A leucine on a loop of RimP, the ribosome maturation factor from Mycobacteroides, offers a binder two things: a greasy side chain to cover and a backbone to pair with. The 72-residue minibinder examined here starts out using both. Every structure and outcome below is computed rather than measured, so even a believable effect on binding is only a prediction.

Target sequence: MEWRSIASPQAQDDVDKLFGDAIKFVAVELAHADDFAPFMMVISLAGEISVRRSAIATTPRDEVGVVRGLELPGDGDQLRARAAVLDVTALVPVAGDAIKIKIEHAEGIAIDMLVPYRIDSDGATINVQAANAARAELLLWTPEVPDED

Starting binder: SNNYAPGNGPISFEQFVPAMRLLIRDYNEGKVSREETIRIMQELFERALAGAPDKEALTERVIQEQFVFLKQ

The predicted pose of the binder on its target:
Amino acid sequence: MEWRSIASPQAQDDVDKLFGDAIKFVAVELAHADDFAPFMMVISLAGEISVRRSAIATTPRDEVGVVRGLELPGDGDQLRARAAVLDVTALVPVAGDAIKIKIEHAEGIAIDMLVPYRIDSDGATINVQAANAARAELLLWTPEVPDED
Amino acid sequence: SNNYAPGNGPISFEQFVPAMRLLIRDYNEGKVSREETIRIMQELFERALAGAPDKEALTERVIQEQFVFLKQ
């Protein structure tokens, strides 16, 4: 079932806003480099958007570890949506550069977007038209069993 | 090990997917270098294409799997 058909209008708008803003942010970063550092965009309960960059000295090699390093205490109660934005190598269909955008919404939506990009002598090209979406696992707003203690 | 699928010939999609997932897990665990991961990933995809009756359909299935690893 496609996430858009079950999402509220606000959740659809939040997801679309995060996707668009993440792409714009990466485009700025790639104007000055061949890669970009992971970051997170968040939407507060009040609808305010902010961006976080990791200052962690260790660099996890897996994406869940990177996402956890960008979280702050209380996020589950203070945010309504977030996007973790990662620089990856992906099979698209040749192994190459891509932006992975891990979007979660407090309504229980989790989507991984994969957007190919290419660096050449003329700069960066982000191929939004080739974006691929897949259902993902919730990391922040996971369903949990009741506390037994 | 750098050998995630048997032999050197074509492989099915059902062989390709587990091989790719194991390769990416080994990369994430630091057992395989970035350069070697890219090389094996491309080799496995080429072998899956060689085994596919419809190469465009295979390519679309592969893209939908979102095989990725961090670029660092």

The leucine is the target's L91. Binder positions 67 to 71 run alongside the target, making backbone hydrogen bonds with its L91, T89 and D87, while the binder's second and third helices cover the loop around L91. Each variant is compared with the parent, meaning the best design so far.

## Position 20

Q: Binder M20, in the first helix, only grazes target L91. What happens with M to R at position 20?

A: Computed binding goes down sharply, and the parent stays. The arginine finds no steady partner, and binder F45 shifts from target L91 to V92. A charge is probably costly so close to this nonpolar patch.

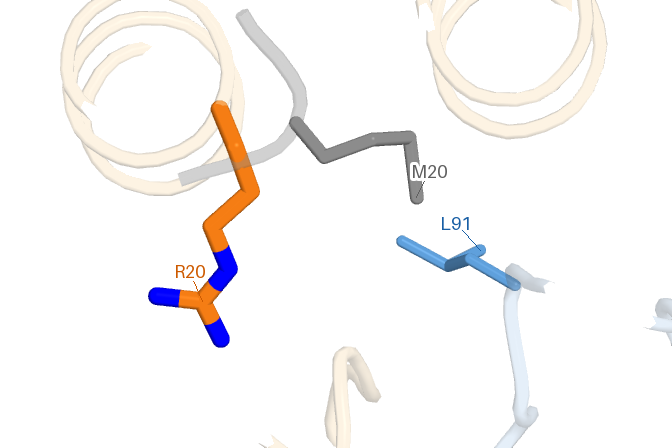
M to R at position 20 beside target L91, with the old side chain gray, the new one orange and target residues blue. Dashes in these pictures mark polar contacts in a single prediction; the text goes by what most predictions agree on, which may be fewer bonds.

## Position 70

Q: On the binder's strand, L70 touches target R61, D62, E63 and L86. How does L to V at position 70 fare?

A: Computed binding goes up, making this variant the parent. Valine keeps only target R61 and E63. Binder Q72 gains a hydrogen bond to the backbone of target T59, while binder K71 loses one to target D34. Valine's liking for strands may outweigh its shorter reach.

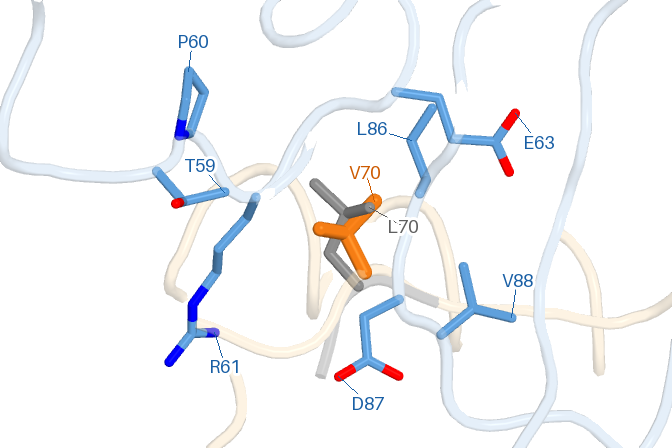
L to V at position 70, with target residues including R61, E63 and L86.

## Position 69

Q: Binder F69 pairs its backbone with target T89 and rests against that residue. What comes of F to L at position 69?

A: Computed binding holds steady, so the edit is left behind. Leucine keeps the backbone bond and turns toward target L91. The binder's helices gain some contacts and lose others, which may even out.

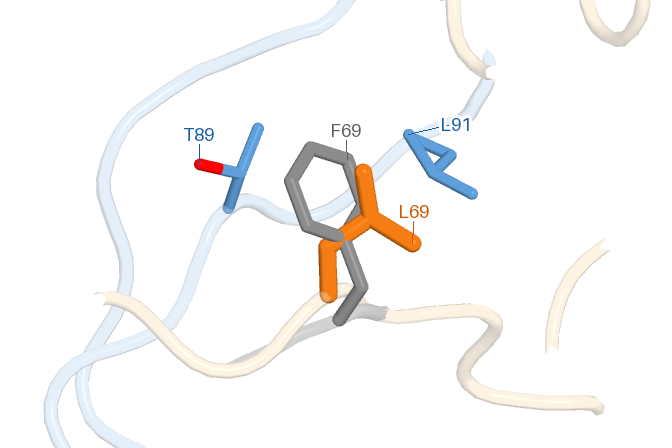
F to L at position 69, near target T89 and L91.

## Positions 27 and 69

Q: Binder Y27 lies against target R61 and makes a backbone hydrogen bond to it, while binder F69 still meets target T89. What about Y to H at position 27 together with F to I at position 69?

A: The pair sends computed binding up, and both edits enter the parent. Histidine keeps the bond to R61 but loses the packing. Isoleucine stays paired with T89 and touches target L91, as binder M20 and I24 now do. Binder R34 gains a hydrogen bond to T89. The helices may be settling into a better fit, but this variant cannot assign credit to either edit.

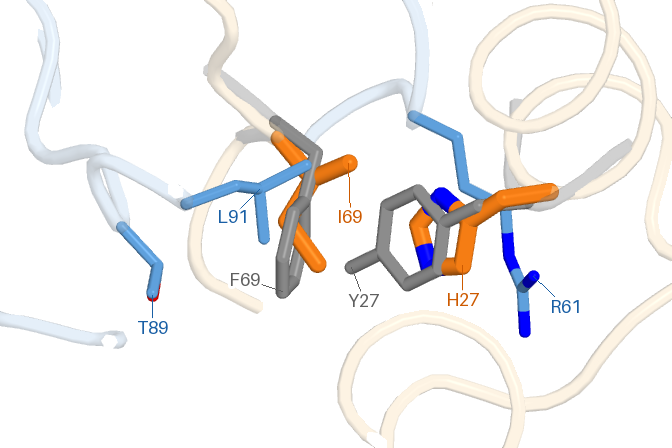
Y to H at position 27 and F to I at position 69, with target R61, T89 and L91.

## Position 66

Q: Binder Q66, in a loop, hydrogen bonds to the backbones of target D112 and N132 and touches L114 and A134. What does Q to Y at position 66 do?

A: Computed binding goes down, so glutamine remains. Tyrosine makes broad contact and bonds to the target backbone at N132, A133 and A134, but the bond to D112 disappears. Glutamine's slim amide probably bridges these two target segments better than a bulky ring.

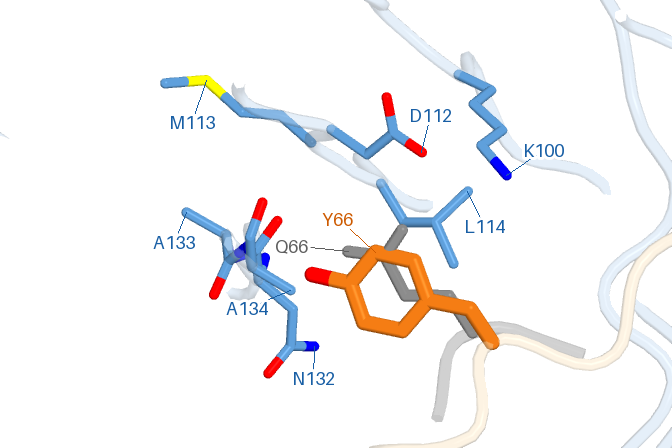
Q to Y at position 66, among target D112, L114, N132, A133 and A134.

## Position 69 again

Q: Binder I69 pairs with target T89 and contacts L91. Does I to L at position 69 matter?

A: There is no real change in computed binding, and isoleucine stays. Leucine makes the same contacts. Since it has now matched both phenylalanine and isoleucine, the earlier gain may owe more to binder H27, though that edit is never made alone.

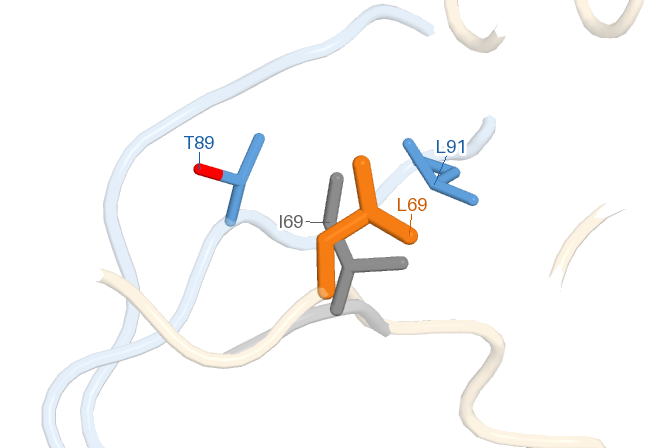
I to L at position 69, beside target T89 and L91.

## Position 62

Q: From the binder's third helix, V62 touches target V92. What follows from V to W at position 62?

A: This edit takes computed binding down and is dropped. Tryptophan still reaches only V92, while binder M41 moves from that residue to target A95. The large ring likely crowds its neighbors without finding another partner.

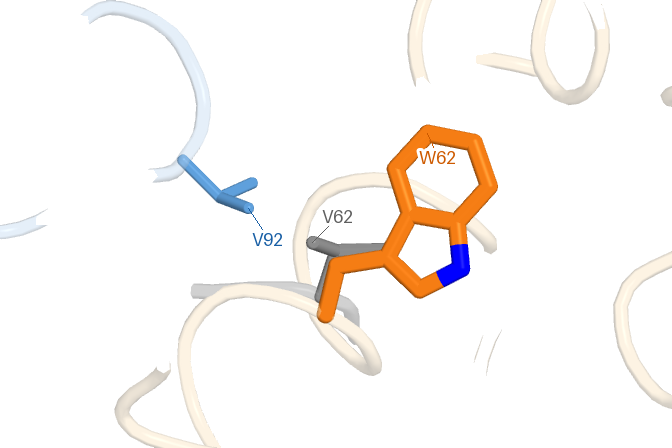
V to W at position 62, next to target V92.

## Position 67

Q: Just before the binder's strand, F67 pairs with the backbone of target L91 and leans on V92. How about F to M at position 67?

A: Computed binding is about level, and the parent is kept. Methionine preserves both interactions, suggesting that this spot needs no aromatic ring.

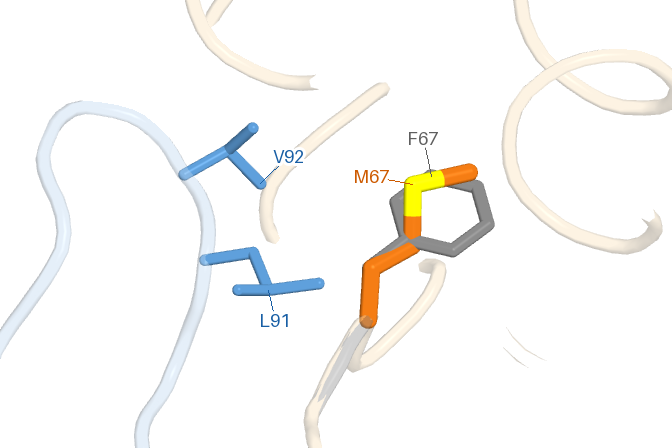
F to M at position 67, with target L91 and V92.

## Position 64

Q: Binder Q64, in the third helix, hydrogen bonds to the backbone of target A133. What is the effect of Q to R at position 64?

A: Computed binding hardly moves, so the edit is set aside. Arginine loses the bond and merely brushes target N132 and A134. That bond apparently contributes little.

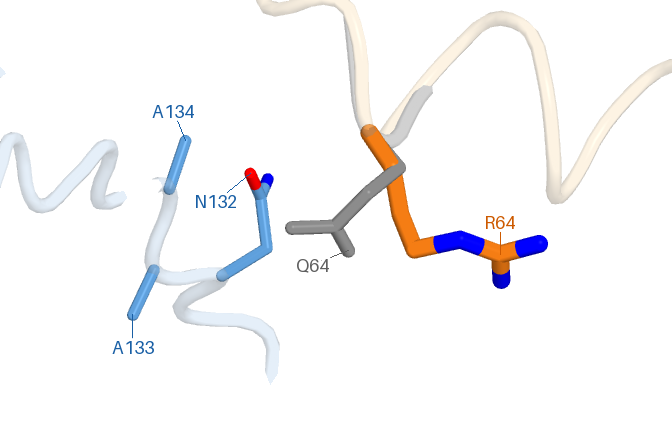
Q to R at position 64, near target N132, A133 and A134.

## Positions 34 and 71

Q: Binder R34, in the second helix, hydrogen bonds to target T89. Binder K71 forms salt bridges with target D87 and D97 and a hydrogen bond with Y117. What happens with R to V at position 34 plus K to S at position 71?

A: Computed binding stays much the same, and neither edit is kept. Valine makes no lasting contact. Serine gives up those lysine bonds but retains backbone pairing with D87 and adds hydrogen bonds along target D87, V88 and T89. These may offset the losses.

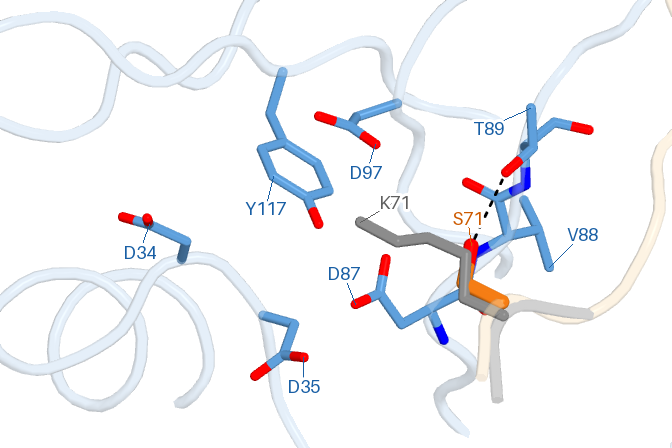
K to S at position 71, with target D87, V88, T89, D97 and Y117.

## Positions 28 and 34

Q: Binder N28, in the first helix, touches target D62, and binder R34 bonds to target T89. Where do N to Q at position 28 and R to M at position 34 lead?

A: They leave computed binding essentially unchanged, and the parent stands. Glutamine moves to target R61, while methionine only skims T89. Once again, the arginine's hydrogen bond looks dispensable.

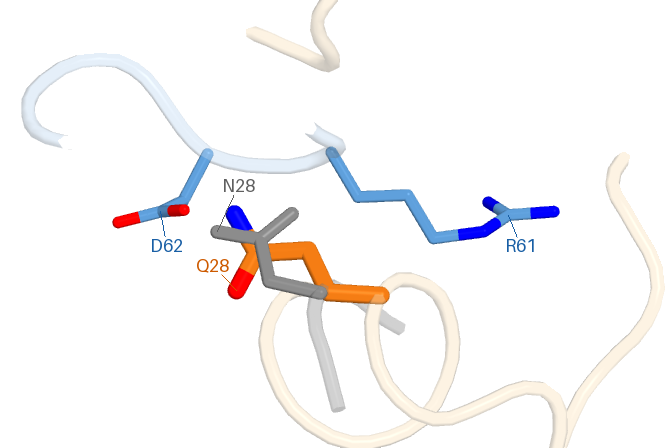
N to Q at position 28, beside target R61 and D62.

## Position 41

Q: Binder M41 reaches from the second helix to target L91 and V92. How does M to I at position 41 compare?

A: The variant ties with the parent in computed binding and is not carried forward. Isoleucine touches only L91, and binder M20 loses its contact there. Methionine's full reach seems unnecessary.

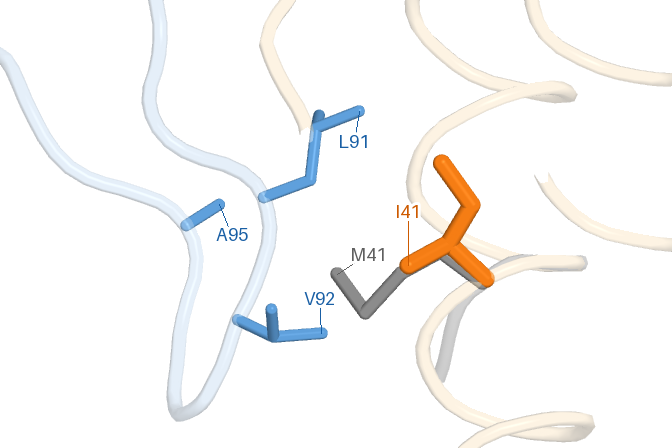
M to I at position 41, with target L91, V92 and A95.

## Positions 28 and 34 again

Q: Binder N28 and R34 still meet target D62 and T89, respectively. What about N to W at position 28 with R to N at position 34?

A: Computed binding goes down, and both edits are discarded. Tryptophan spans target R61 and D62, while asparagine has no stable contact. Because other variants tolerate losing R34, a bulky ring against this charged loop is the likelier cause, although the edits are not separated.

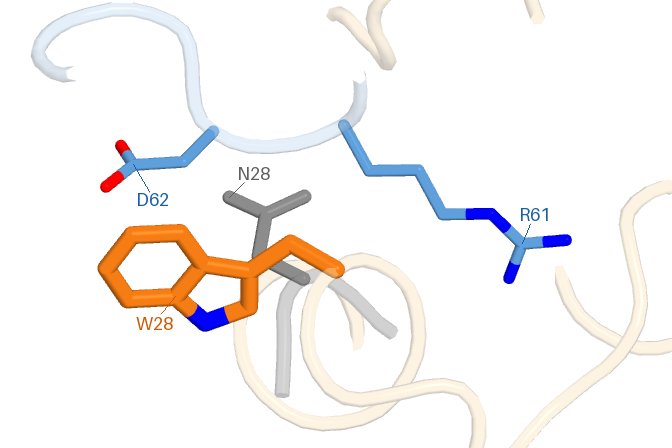
N to W at position 28, near target R61 and D62.

## Position 70 again

Q: Binder V70 sits against target R61 and E63. What does V to I at position 70 bring?

A: Computed binding is flat, so valine remains. Isoleucine keeps only E63, and binder K71 trades its salt bridge with target D87 for contacts with D34 and D35. Valine and isoleucine both branch next to the backbone, which may suit the strand equally.

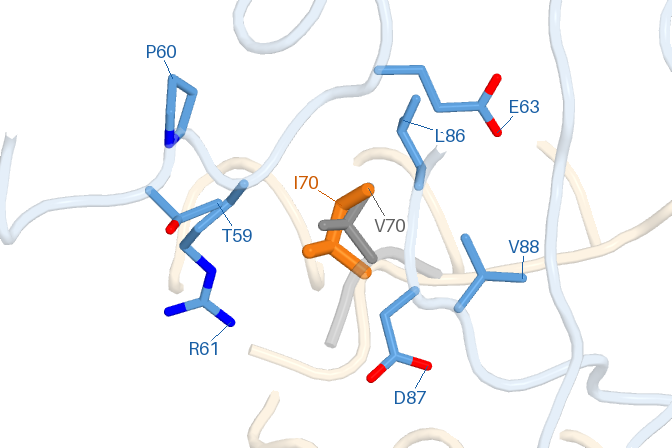
V to I at position 70, with target R61, E63 and D87.

## Position 41 again

Q: Binder M41 still contacts target L91 and V92. What results from M to A at position 41?

A: Computed binding goes up, and alanine joins the parent. It still touches L91. Meanwhile binder T37 reaches L91, binder Q42 hydrogen bonds to its backbone, and binder M20 meets target V92. A small side chain probably lets the helices close around the loop in a way that methionine and isoleucine do not.

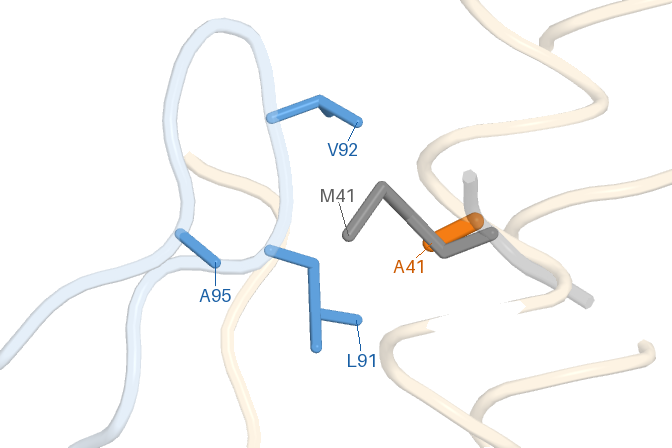
M to A at position 41, beside target L91, V92 and A95.

## Position 62 again

Q: In this parent, binder V62 rests on target V92. What happens with V to I at position 62?

A: Computed binding shows no clear shift, and valine is retained. Isoleucine makes the same contact, so there seems to be room for an extra methyl group but no reward for it.

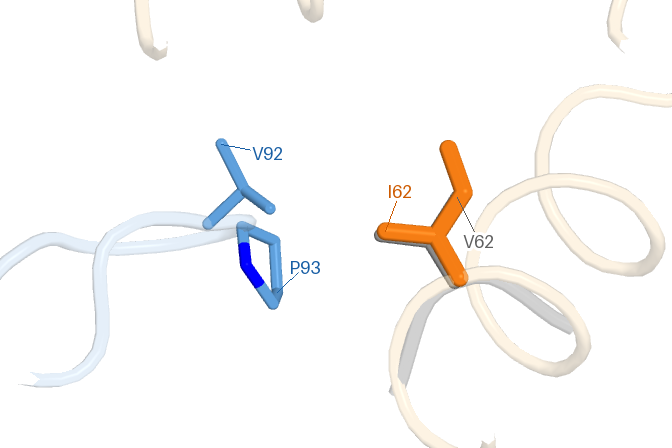
V to I at position 62, near target V92 and P93.

## What the target wants

The best design carries Y to H at position 27, M to A at position 41, F to I at position 69 and L to V at position 70. Its computed binding is far above that of the start, and its interface is predicted with confidence.

Final binder: SNNYAPGNGPISFEQFVPAMRLLIRDHNEGKVSREETIRIAQELFERALAGAPDKEALTERVIQEQFVIVKQ

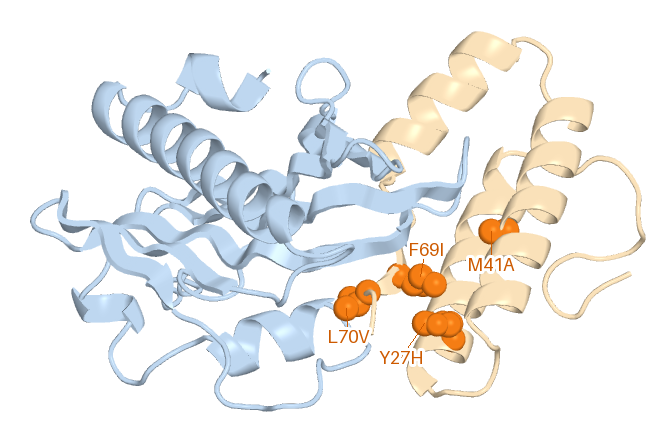
The whole final complex, with the target pale blue, the binder pale orange and side chains that differ from the start as orange spheres.

The predictions favor a binder whose positions 67, 69 and 71 pair with the backbone of target L91, T89 and D87. Side chains there have some freedom: phenylalanine or methionine at 67, and isoleucine or leucine at 69. Position 70 does better with valine or isoleucine than with leucine.

Around target L91, V92 and P93, the models prefer a close, mostly nonpolar cover, with methionine at binder position 20, a small alanine at 41, and valine or isoleucine at 62. On the flanks they favor polar residues: glutamine at 66 to bridge the backbones of target D112 and N132, and probably histidine at 27 beside target R61. Binder positions 34 and 64 appear forgiving.

The predictions argue against arginine at binder position 20 and large aromatic rings at 62, 66 and possibly 28. On this surface, a snug fit appears to count for more than extra side-chain bulk.